Side-chain changes in a nanobody against a Flammeovirgaceae A/B barrel protein

The target is a stress-response A/B barrel domain-containing protein from Flammeovirgaceae.

Target sequence: MINHTVLFKLKEETTATQKQELIDALQALGGKIDELKEIQVKENFSDRSKGFDVVLYSIFDSKADLESYQVHPAHVKVVGENVKPILADILVADIEY

Starting nanobody, numbered sequentially along the chain: QLQLVESGGGLVQAGGSMRLSCAASGSLYKRVVGWHRQAPGKQRELVAAINKKDTDYDDSVKGRFTISRDNTKNTVYLQMNSLKVEDTAVYYCARGSKKPFGEWYWGQGTQVTVSS

All structures and binding effects here are computed predictions, not measurements.

The first mutant, G to Y at position 102 in CDR3, is predicted to be severely damaging. The glycine backbone hydrogen bonds to target K84, but with tyrosine the nanobody cannot be placed reliably, so there are no new contacts to explain the loss. The starting design remains the current lead.

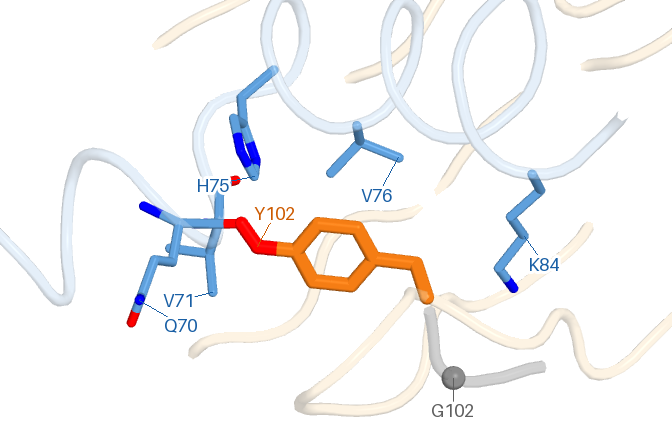
G to Y at position 102, with the old residue gray, the new one orange, and target Q70, V71, H75, V76 and K84 blue. Only one of the repeated predictions is pictured each time, with dashes for its possible hydrogen bonds; the description keeps to bonds found in a majority of the models.

D to V at position 56 in CDR2 is predicted to strengthen binding. Aspartate lies against target P73 and A74, and valine adds K77. A nonpolar group probably suits the proline ring, alanine methyl and lysine stem better. Although binder N51 loses its hydrogen bond to target V71 and nearby contacts shift, this becomes the current lead.

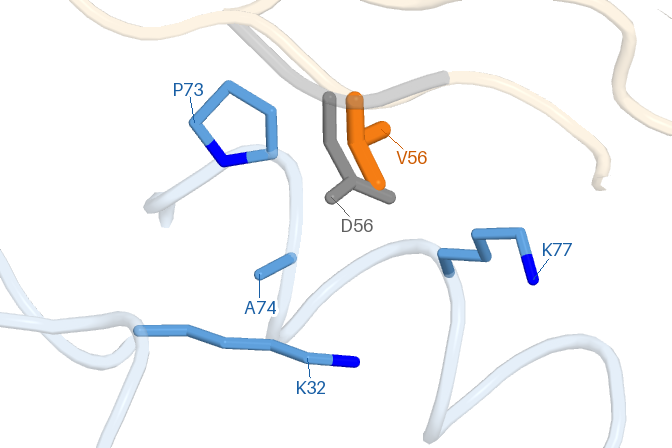
D to V at position 56, with target K32, P73, A74 and K77.

Changing N to F at position 51, also in CDR2, is predicted to be helpful. Asparagine now touches only target P73, while phenylalanine covers V71 too, plausibly burying more hydrophobic surface. Binder P100 also gains contact with target H75. The change is kept.

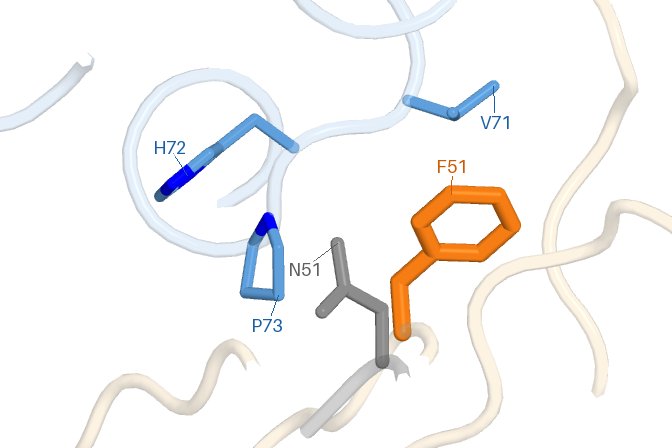
N to F at position 51, with target V71, H72 and P73.

In CDR3, E to D at position 103 is predicted to be harmless, with no real gain. Neither acid holds a steady contact with the target here, and the charge is unchanged. The current lead keeps E103.

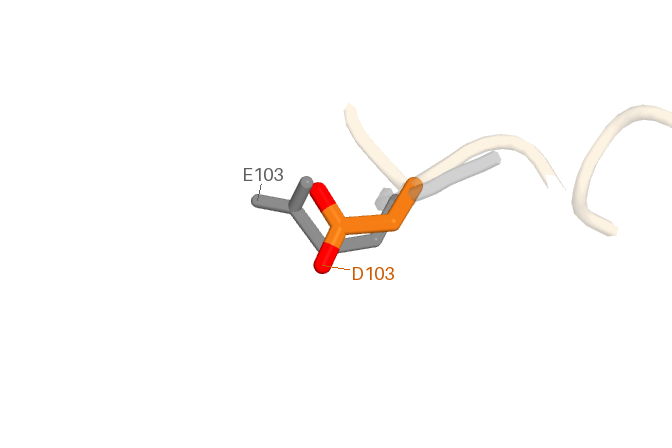
E to D at position 103, with no target residue close enough to draw.

The next mutant combines I to V at position 50 with T to A at position 55, and is predicted to weaken binding. Both CDR2 positions only graze target P73, before and after. The contacts neither explain the loss nor say which change causes it, and both are dropped.

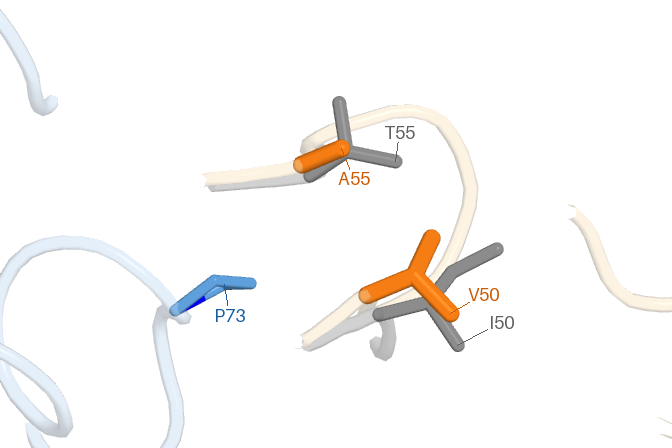
I to V at position 50 and T to A at position 55, with target P73.

V to A at position 56, together with P to L at position 100 in CDR3, is predicted to destabilize the complex. Alanine keeps target P73 and K77 but no longer reaches A74. Leucine trades target Q70 and H75 for V79, and binder G102 loses its hydrogen bond to target K84. Either change could be responsible, and a new contact between binder A49 and target P73 does not compensate. Neither is kept.

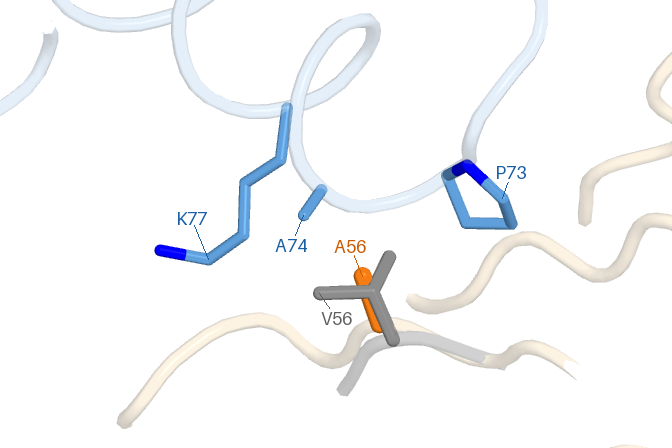
V to A at position 56, with target P73, A74 and K77.

Pairing V to M at position 33 in CDR1 with G to L at position 96 in CDR3 is predicted to be advantageous. Position 33 has no lasting target contact either way, whereas leucine meets target V76, which glycine does not reach. Binder V32 regains target V71, while binder P100 loses target Q70 and H75 and binder F101 loses target V83. The leucine's hydrophobic contact is a plausible cause, but methionine could help indirectly. Both enter the current lead.

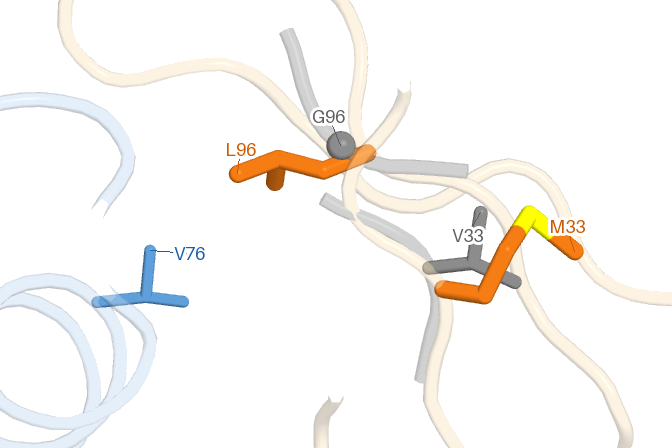
G to L at position 96 and V to M at position 33, with target V76.

L to I at position 28 in CDR1 is predicted to be neutral. Neither isomer engages the target consistently, so there is probably little to gain or lose. L28 stays.

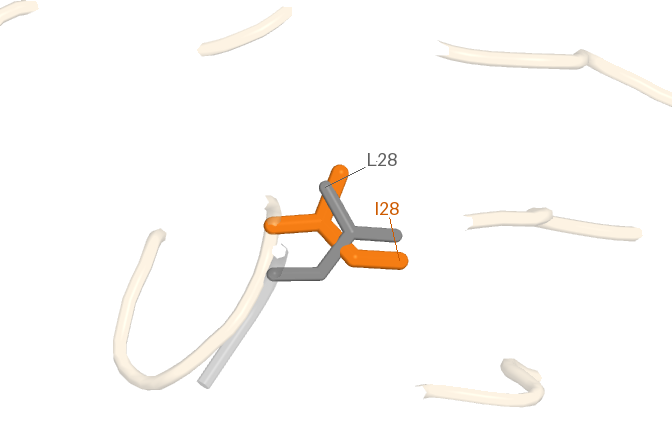
L to I at position 28, with no target residue close enough to draw.

Back in CDR2, D to W at position 54 is predicted to be harmful. Both residues rest against target H72 and P73, so the large indole finds no new partner in exchange for a small, well-solvated acid. The change is discarded.

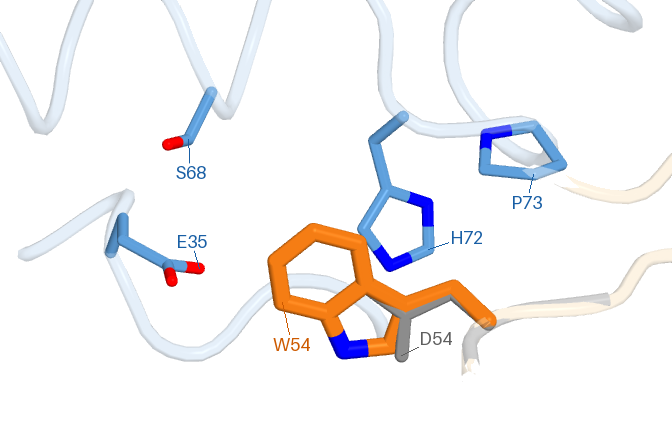
D to W at position 54, with target E35, S68, H72 and P73.

With F to W at position 51, binding is predicted to weaken. Tryptophan retains target V71 and P73 and adds S68, but touching more residues need not mean a better fit. The larger ring may sit less comfortably on this patch, and F51 stays.

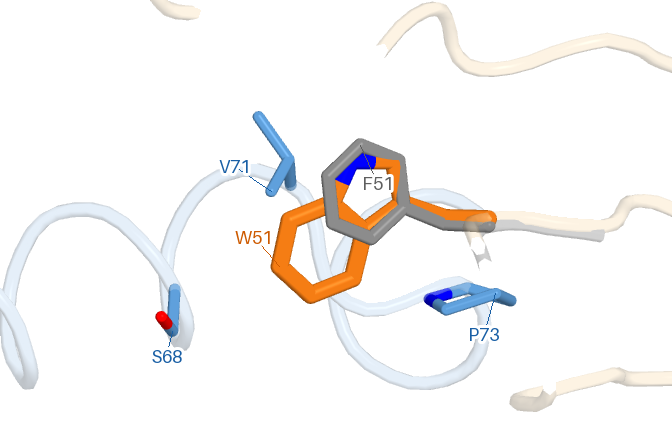
F to W at position 51, with target S68, V71 and P73.

V to W at position 32 in CDR1, plus V to F at position 56, is predicted to destabilize the complex severely. In the current lead, V32 meets target V71 and V56 meets target P73, A74 and K77. The mutant has no dependable docked arrangement. Crowding by either ring is possible but cannot be confirmed, and both valines remain.

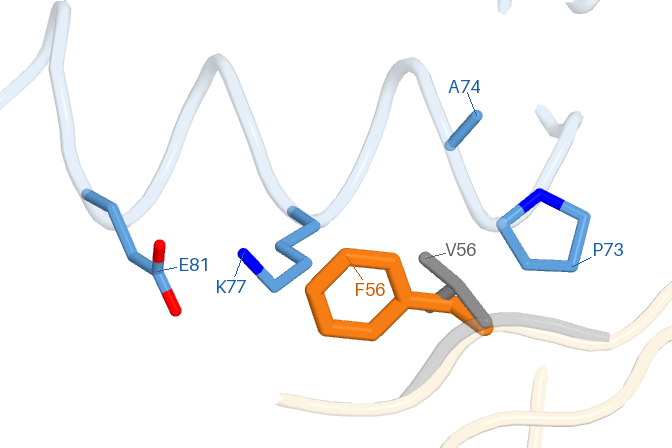
V to F at position 56, laid onto the earlier design's pose, with target P73, A74, K77 and E81.

Y to W at position 57 in CDR2 is predicted to be damaging. Each residue only brushes target K77, so the contacts leave this unexplained. The current lead is unchanged.

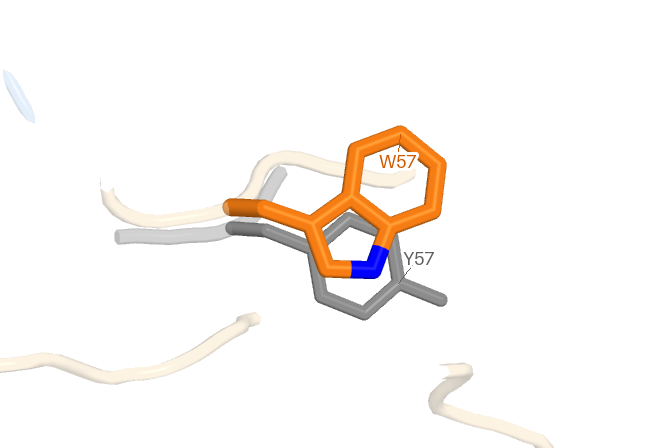
Y to W at position 57, with no target residue close enough to draw.

A mutant carrying D to Y at position 54 is predicted to weaken binding. Like tryptophan, tyrosine simply repeats the aspartate's contacts with target H72 and P73. Together the two results suggest that small size or negative charge is preferable here, and D54 is retained.

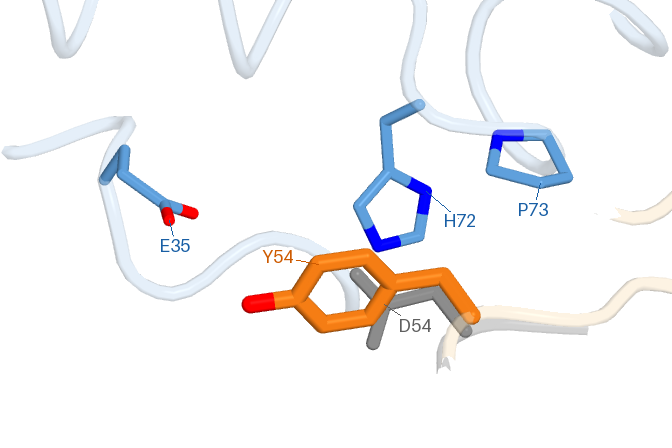
D to Y at position 54, with target E35, H72 and P73.

F to I at position 51 with L to A at position 96 is predicted to be very harmful. Isoleucine still touches target V71 and P73, but alanine falls short of target V76, while binder F101 recovers target V83. This fits a useful role for L96, though losing the aromatic ring could matter as well. Both changes are set aside.

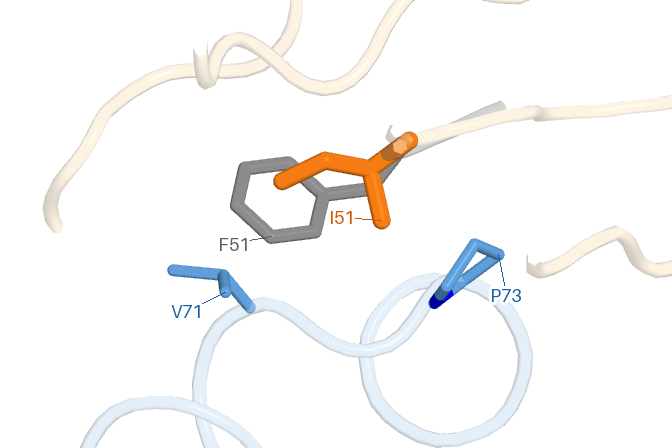
F to I at position 51, with target V71 and P73.

On its own, I to V at position 50 is predicted to be tolerated, without benefit. Contact with target P73 stays marginal. This points to the alanine at position 55, or the combination, as the earlier problem, although the current lead has changed since then. I50 stays.

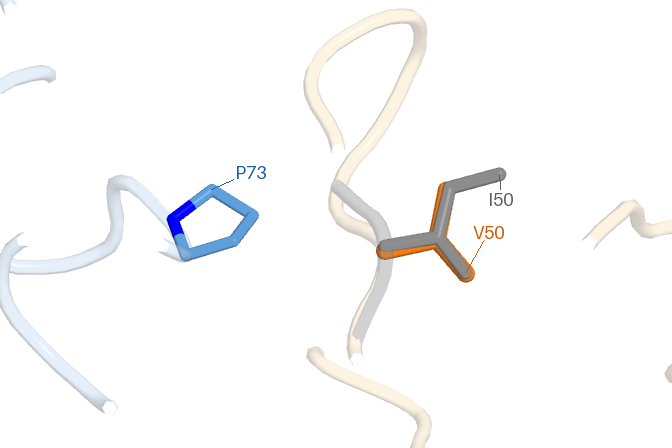
I to V at position 50, with target P73.

Y to D at position 57 is predicted to be harmless but no better. Aspartate, like tyrosine, only skims target K77, and no salt bridge appears despite the opposite charges. The ring seems dispensable, but the current lead keeps it.

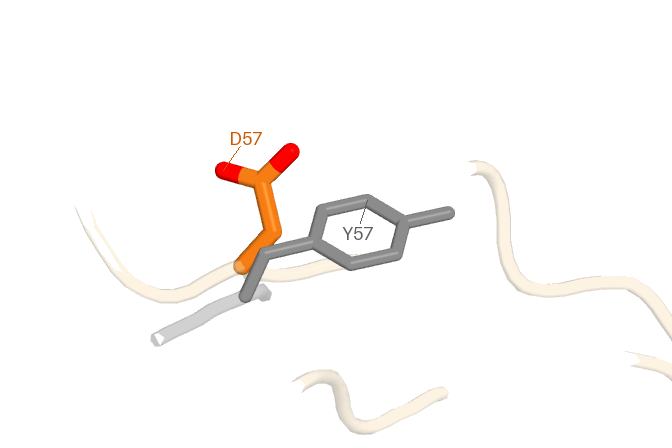
Y to D at position 57, with no target residue close enough to draw.

Changing A to K at position 49 in CDR2 is predicted to weaken binding greatly. Alanine sits just within reach of target P73, and the lysine mutant yields no trustworthy complex. A long, charged side chain may lack both room and water there. A49 remains.

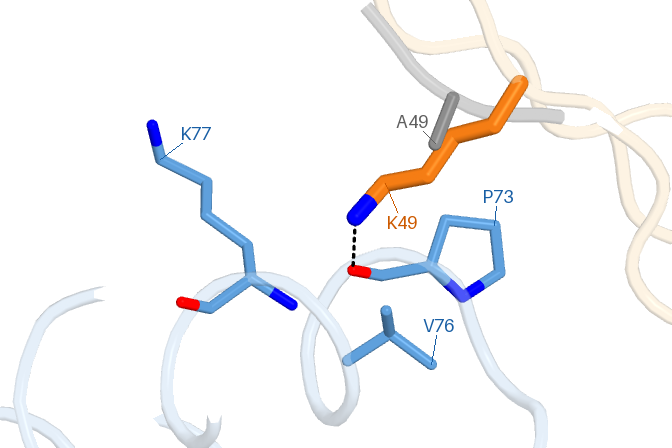
A to K at position 49, with target P73, V76 and K77.

G to Y at position 102, made this time on the current lead, is predicted to stabilize the complex. The backbone hydrogen bond to target K84 survives, while tyrosine settles against target Q70, H75, V76 and V79 and hydrogen bonds to the Q70 backbone. Binder K98 also gains a hydrogen bond to target Q70. The same change is predicted to be severely damaging in the starting design, so its effect depends on the changes accepted since. They may anchor the nanobody or reposition CDR3 so that the ring fits, but no mutant shows which one matters. Y102 is kept.

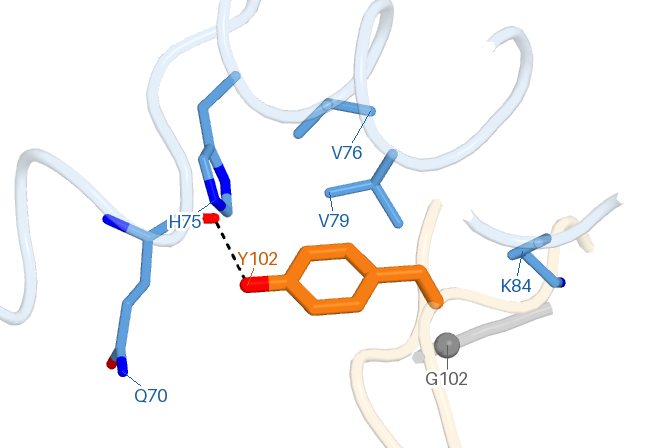
G to Y at position 102, with target Q70, H75, V76, V79 and K84.

A to V at position 49, alongside F to D at position 101 in CDR3, is predicted to be harmful. Valine makes fuller contact with target P73 and reaches V76. Phenylalanine lies against target V79, K84, L87 and I90 with a backbone hydrogen bond to K84, whereas aspartate hardly reaches that lysine. Binder K98 and Y102 also lose their hydrogen bonds to target Q70, and Y102 loses target H75. Offering a charge to a hydrophobic patch is the likelier cause, though the changes are not separated. Neither is kept.

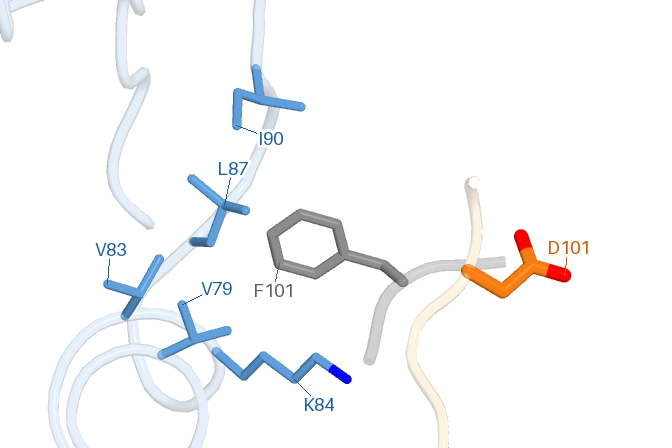
F to D at position 101, with target V79, V83, K84, L87 and I90.

The best design overall carries M33, F51, V56, L96 and Y102, which together are predicted to strengthen binding greatly over the start.

Final sequence: QLQLVESGGGLVQAGGSMRLSCAASGSLYKRVMGWHRQAPGKQRELVAAIFKKDTVYDDSVKGRFTISRDNTKNTVYLQMNSLKVEDTAVYYCARLSKKPFYEWYWGQGTQVTVSS

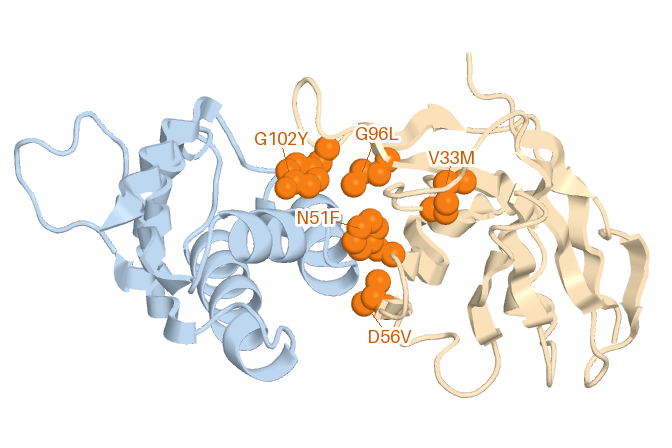
The whole final complex, with the target pale blue, the binder pale orange and side chains that differ from the start as orange spheres.

For this target, the predictions favor nonpolar coverage of its largely helical stretch from Q70 to I90, with side chains sized to each site. In binder CDR2, that means phenylalanine at 51 over target V71 and P73, compact valine at 56 against target P73, A74 and K77, and aspartate rather than an aromatic at 54. Binder V32 and framework L46 add contacts with target V71 and K77 respectively.

In CDR3, the favored design sets L96 and W104 on target V76 and F101 on the hydrophobic patch of target V79, L87 and I90. Y102 supplies both a ring and a hydrogen bond, provided the rest of the binder accommodates it. Polar links center on target Q70 and K84, including a salt bridge from binder E103 to K84 in the final model.

The predictions argue against tryptophan at binder positions 51, 54 or 57, tyrosine at 54 and lysine at 49. With less certainty, since the changes come in pairs, they also disfavor large rings at 32 and 56, shrinking 56 or 96 to alanine, and an acid at 101.